# Editing a nanobody against a cyanobacterial DUF2605 protein

A histidine lies among the leucines and tryptophans of a helical surface on this target, a DUF2605 domain-containing protein from Synechococcales. The binder is a 112-residue nanobody. Nothing here has been measured: both the structures and the binding outcomes are computed predictions.

Target sequence: MGFSSPTPEPQSPGVLLDQLLGSLLDDFSSWFERGLLLLDHCPEAVMPQDQQLILRDHLVQARKELCAATSLRQAAPIPMALEMETLAPWHQLVLSVWNLSAALRRHGVALP

Starting nanobody: EVQLVESGGGLVQAGGSLRLSCVASGIDISSATMAWYRQPPGNERDWVATIYKEGAIYADSVKGRFTVSRDNAKNTLYLQMNSLEPEDTATYYCWDFKRMIWGQGTLVTVSS

Co-folded model of the target and the binder:
């Protein structure tokens, strides 16, 4: 357990996987939070309300999955692996958030 | 200004290989989170692979066949595609995950 700050030793596979997971979770967290914020400012003219509710539901579900993954990572002595059934939809959801952001900009909506 | 330019696409027979390149400017890709997406004809873009500083992750449909890598000296991202199938036919885009910037794409056509 003892950390030694001046020792650059641990580039073991477990450490590299944990660092990868940390970076991944941070990036997705930022995207999903942004998506929810964008929906809060999204007029019907840009995206119909039923489509907004669907996207919001997907973002909320993905954030629950992300929180669960973060909790397991903090609790586990061995880095957990995220399932591809989770990661692939997250990447598609990021694309959906980007599309929403672009549509809001085209319609001149002020974004926080 | 960040720019991404994809190249290396073309016509290839099923079972063949191609290597795609994405030359970046205005950004140091050595520690950037970069991704490959593809857009099959008549469909939306689908995630292919993401490379972090610590490693890479792949969609199930390409795992074991595709490898993403980078050449930091040339500031270039690569996608090595092996054992190509007709379902891999698409325009391939590289993407800067944090800056939300796409390249213009390079077309890959896999014939039977």

Numbering runs sequentially along each chain and follows no antibody scheme. The histidine is the target's H91, which initially hydrogen-bonds with the binder's Y37, W47 and T50. The binder's CDR3 loop lies against the target's D27, F28, W31, V94 and W98, while CDR2 meets the target's L20 and L24. Each step edits the best design so far and is compared with it.

## Y52L

Does Y52L undermine what the starting design does well?

Result: No, predicted binding keeps pace. In CDR2, tyrosine packs on the target's L20 and L24, while leucine keeps only L24. The aromatic ring appears dispensable, but the edit brings no advantage and is not kept.

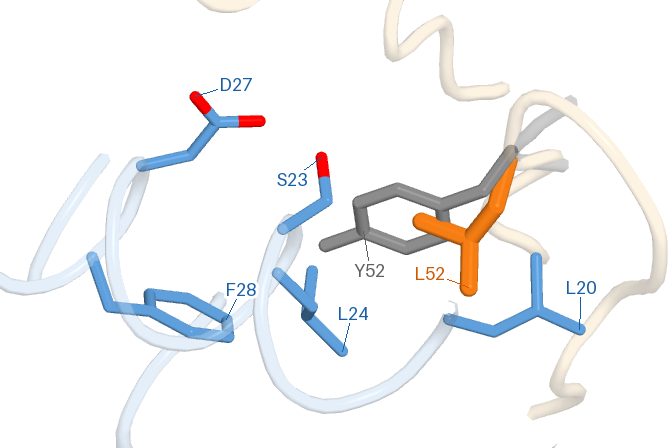
Y52L near the target's L20, S23, L24, D27 and F28, with the old side chain gray, the new one orange and target residues blue. The close-ups each come from a single predicted structure, whose polar contacts are dashed; some don't hold up in repeat predictions, and the text doesn't count them.

## I57H/F97L

Does I57H/F97L weaken or strengthen the binder's grip?

Result: It weakens the predicted grip. The binder's I57 in CDR2 only grazes the target, whereas its F97 in CDR3 packs on the target's D27, F28 and W31. The variant cannot be placed reliably, so its contacts are unknown and neither edit can be blamed alone. Both are dropped.

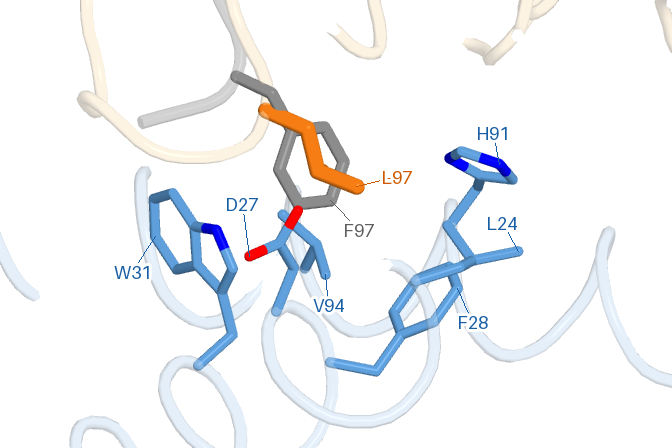
F97L with the target's L24, D27, F28, W31, H91 and V94.

## W95H

Following W95H, how does the binder compare?

Result: It is predicted to bind worse. This CDR3 tryptophan packs on the target's W31 and V94, while the smaller, more polar histidine hardly reaches W31. The binder's Y52 gains a hydrogen bond to the target's H91, but three framework bonds to the target's backbone or Q92 disappear. The large ring probably helps seat the binder, and it stays.

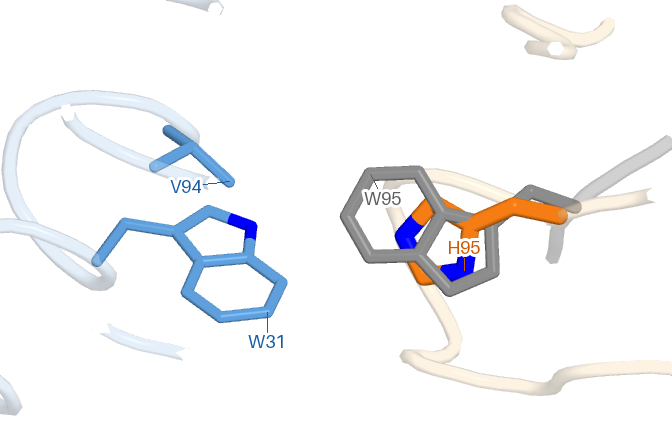
W95H beside the target's W31 and V94.

## T50V/Y58D

Should T50V/Y58D be carried forward?

Result: No, predicted binding is far worse, and the model finds no dependable pose. Valine lacks the hydroxyl with which the binder's T50 can bond to the target's H91. Aspartate adds a charge where the binder's Y58 brushes the target's nonpolar M84. Either CDR2 edit could be responsible.

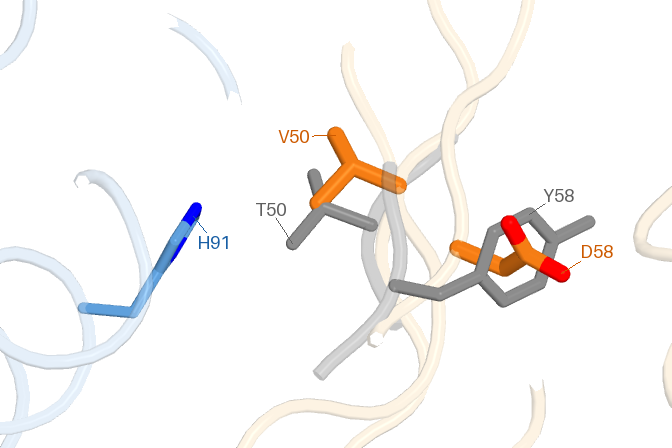
T50V/Y58D with the target's H91.

## I57V/F97Y

Is I57V/F97Y a gain, a loss or neutral?

Result: A predicted loss, so neither edit is kept. Valine shortens the binder's I57, and tyrosine adds a hydroxyl to the ring that rests on the target's F28 and W31. That polar group may fit poorly, but with two edits and an uncertain pose the cause remains open.

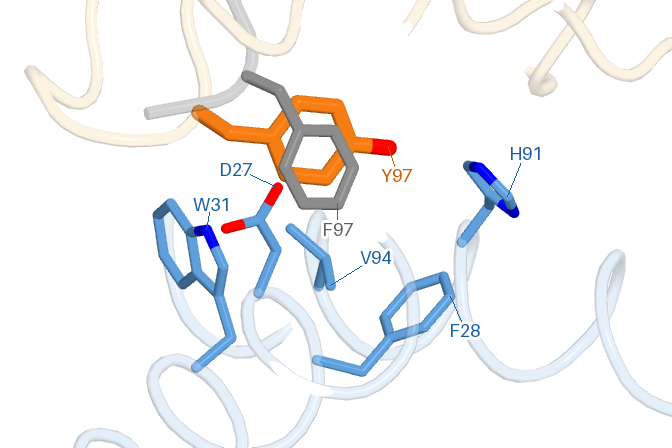
F97Y among the target's D27, F28, W31, H91 and V94.

## Y58M

Does Y58M undermine the best design so far?

Result: No, computed binding holds level. Tyrosine and methionine both just skim the target's M84, suggesting that this CDR2 position contributes little. The tyrosine remains.

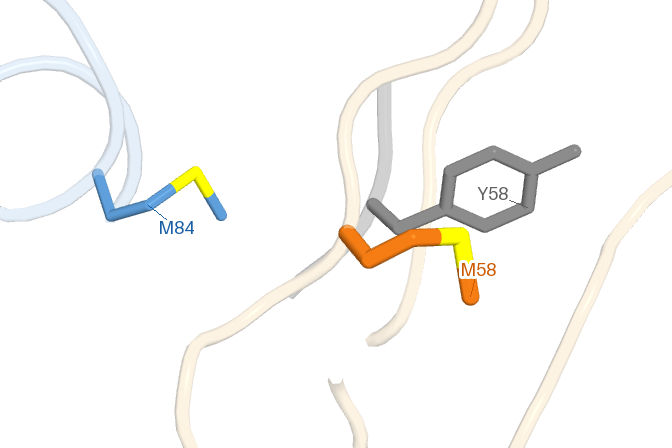
Y58M next to the target's M84.

## Y58R/F97Q

Does Y58R/F97Q loosen or tighten the binder's hold?

Result: It loosens the predicted hold and is set aside. Arginine brings a charge near the target's M84, and glutamine replaces the ring against the target's F28 and W31 with a polar amide. Lost aromatic packing is a plausible cause, though there is no trustworthy pose to confirm it.

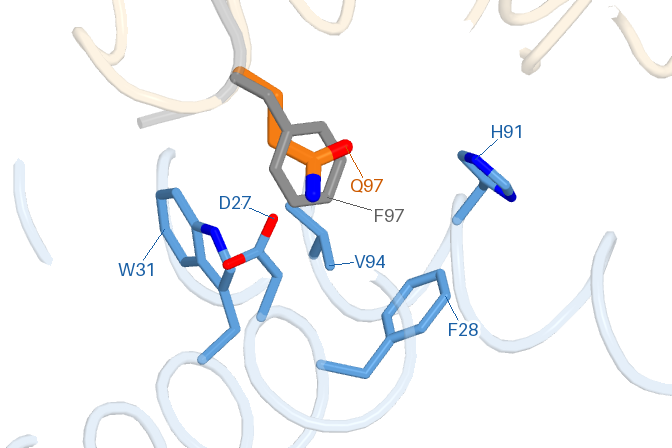
F97Q with the target's D27, F28, W31, H91 and V94.

## T33H/M100E

After T33H/M100E, how does the binder compare with the best design so far?

Result: It is predicted to bind better, and both edits are carried forward. In CDR1, threonine scarcely reaches the target's D27, while histidine hydrogen-bonds to it and packs on S23 and L24.

In CDR3, methionine packs on the target's W31 and W98. Glutamate keeps W98, adds a backbone hydrogen bond with it, bonds to S101 and forms salt bridges with R34 and R105. An acid seems well suited to this arginine-lined edge, although this step cannot divide the credit between the edits.

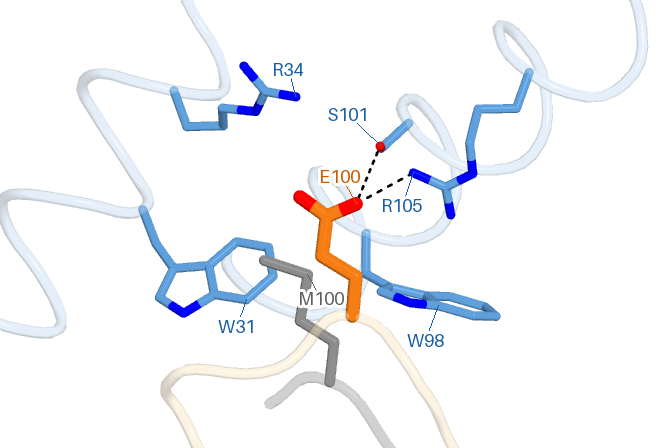
M100E with the target's W31, R34, W98, S101 and R105.

## Y58N/F97L

Should Y58N/F97L go into the next design?

Result: No, it is expected to reduce binding. Asparagine, like the binder's Y58, makes only glancing contact with the target's M84. The binder's F97 now packs on the target's L24, D27, F28 and H91, and leucine loses all of that, keeping just a backbone hydrogen bond with W31. This points toward F97L without isolating it.

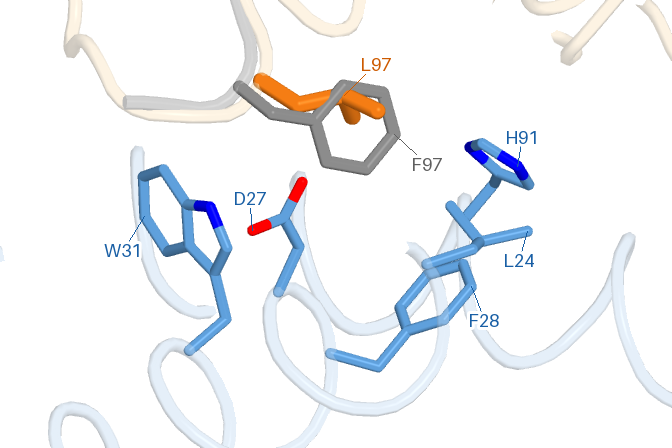
F97L near the target's L24, D27, F28, W31 and H91.

## T50E/K53G

Does T50E/K53G count as a gain, a loss or neutral?

Result: A predicted gain, and both CDR2 edits join the best design so far. Glutamate preserves threonine's hydrogen bond to the target's H91 and reaches L24. Glycine gives up lysine's packing on the target's L20.

The framework also adjusts. The binder's Y37 bonds to the side chain of the target's H91 instead of its backbone, and the binder's D46 and W47 pick up the target's Q92 and L87, respectively. Better seating may explain the gain, but neither edit can claim it alone.

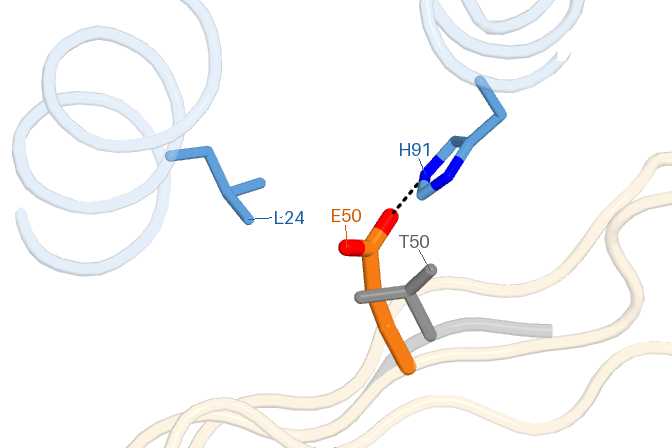
T50E beside the target's L24 and H91.

## E100W

Does E100W undermine what the best design so far does well?

Result: Yes, predicted binding falls, so glutamate stays. Tryptophan packs broadly on the target's W31, R34, V97, W98 and S101. However, it loses the salt bridge to R105 and the hydrogen bonds with S101 and W98. Extra packing apparently cannot replace those polar links.

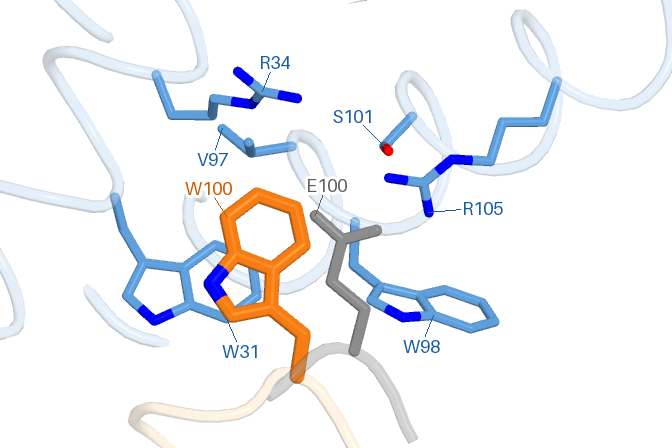
E100W among the target's W31, R34, V97, W98, S101 and R105.

## F97L

Does F97L alone weaken or strengthen the grip?

Result: It greatly weakens the predicted grip and is discarded. Leucine still meets the target's D27, F28, W31 and V94, but no longer H91. The binder's R45 and I57 also lose their contacts with the target's Q92 and L20, respectively. These changes look modest for so large a drop, so the flat ring may supply a close fit that leucine cannot copy.

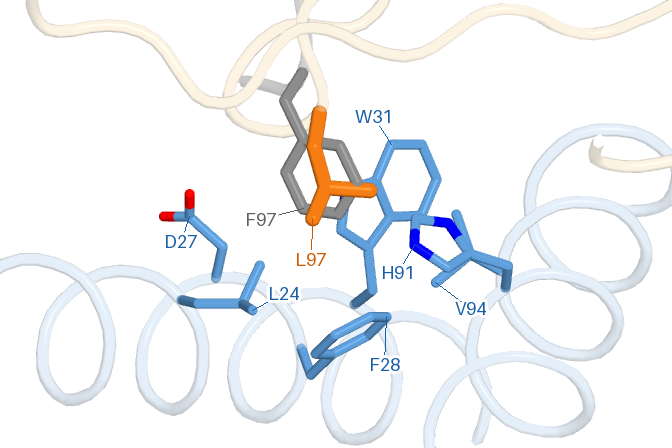
F97L with the target's L24, D27, F28, W31, H91 and V94.

## E54K/A56S

Following E54K/A56S, where does the binder stand?

Result: It is predicted to bind comparably, and the edits are not kept. The original CDR2 residues lie at the fringes of the target's L16 and L20, and neither replacement makes a lasting contact. Even a charge reversal seems tolerable this far out.

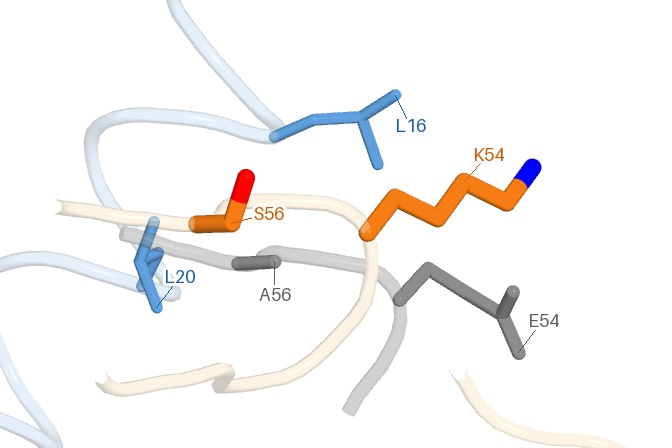
E54K/A56S near the target's L16 and L20.

## E50T/E100F

Should E50T/E100F be adopted?

Result: No, modelled binding declines. The restored threonine still bonds to the target's H91, but the framework contacts gained with T50E/K53G are undone. Phenylalanine packs on the target's W31 and R34 while giving up the links to W98, S101 and R105. That echoes E100W, though either edit may contribute.

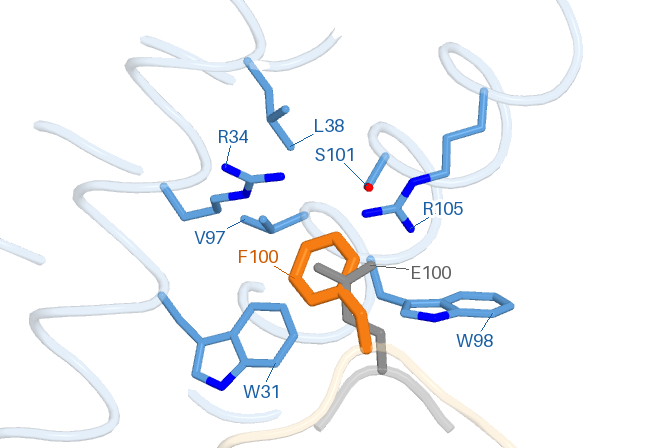
E100F with the target's W31, R34, L38, V97, W98, S101 and R105.

## E100Q

Is E100Q a gain, a loss or neutral for binding?

Result: A predicted loss, and it is dropped. Glutamine is nearly glutamate's shape but is uncharged. It keeps only the packing on the target's W31, losing W98, S101 and R105, and the binder's F97 loses packing on the target's D27 and W31. This is the clearest sign that the negative charge itself matters here.

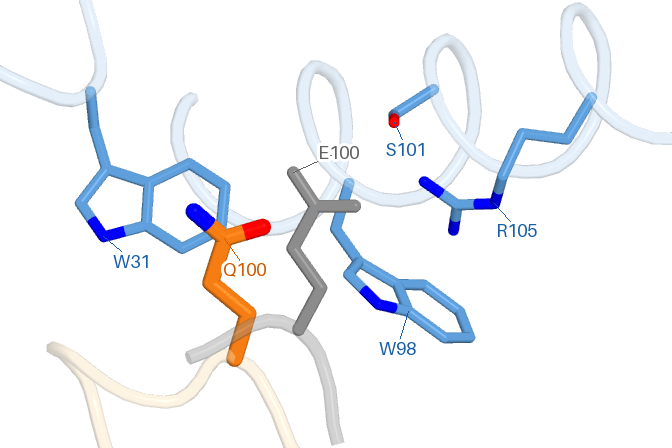
E100Q beside the target's W31, W98, S101 and R105.

## Y52T

Does Y52T detract from the best design so far?

Result: No, predicted binding is about equal. Tyrosine now packs on the target's L20 and S23, and threonine keeps L20, while the binder's E54 picks up the target's Q19. As with Y52L, a smaller side chain seems sufficient but no better, so tyrosine stays.

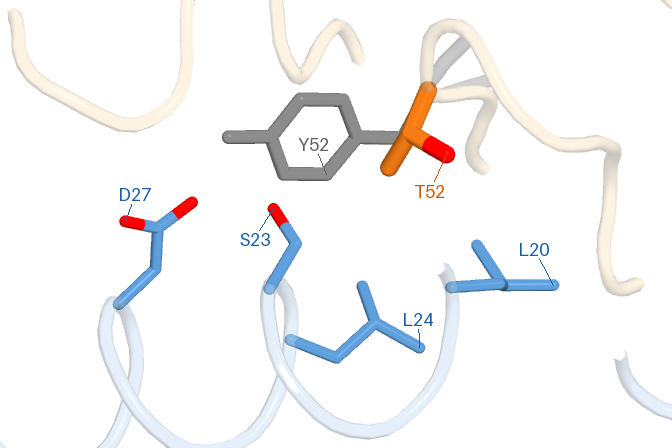
Y52T near the target's L20, S23, L24 and D27.

## G55M

Does G55M weaken or strengthen the binder's hold?

Result: It strengthens the predicted hold and is kept. Glycine in CDR2 has no side chain and hardly meets the target's L20, whereas methionine packs on L17, L20, L21 and L24. The binder's Y52 and I57 give up the target's L20, and Y52 gains the target's L24. The flexible, nonpolar chain probably helps by covering a leucine patch that was only partly used.

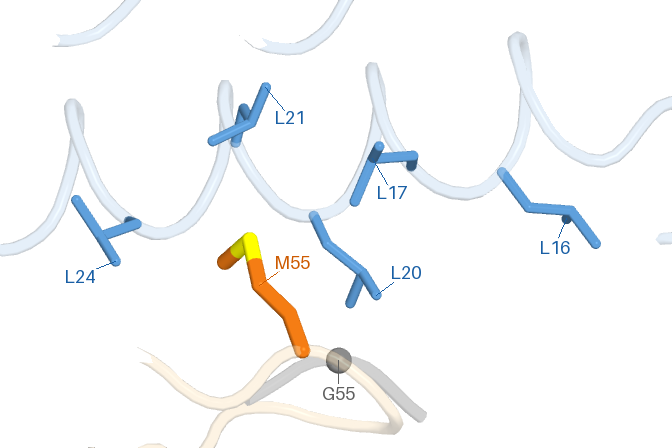
G55M against the target's L16, L17, L20, L21 and L24.

## The resulting design

The best design overall carries T33H/T50E/K53G/G55M/M100E. It is predicted to bind far better than the start, with a confidently modelled interface.

Final nanobody: EVQLVESGGGLVQAGGSLRLSCVASGIDISSAHMAWYRQPPGNERDWVAEIYGEMAIYADSVKGRFTVSRDNAKNTLYLQMNSLEPEDTATYYCWDFKREIWGQGTLVTVSS

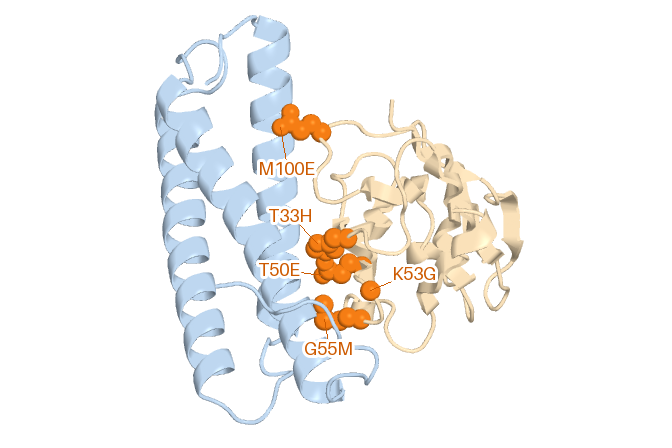
The final complex, with the target pale blue, the binder pale orange and side chains that differ from the start as orange spheres.

## What does this target want from a binder?

The predictions favor an aromatic core in CDR3, with the binder's F97 against the target's F28, W31 and H91, and the binder's W95 against the target's W31 and V94. They also favor glutamate at binder position 100, facing the target's S101 and R105, and methionine at binder position 55, covering the target's leucine patch.

In the final model, the target's H91 hydrogen-bonds with the binder's Y37, W47 and E50, while the target's D27 pairs with the binder's H33 and K98. The binder's W102 covers the target's L95 and W98. Of these binder residues, H33 and E50 arrive only in paired edits, and the rest are never varied, so their individual worth is uncertain.

The predictions argue against shrinking the binder's F97 or W95, and against replacing its E100 with an uncharged residue, even one that packs more widely. Binder positions 52, 54, 56 and 58 tolerate some substitutions but show no predicted gain from those tried.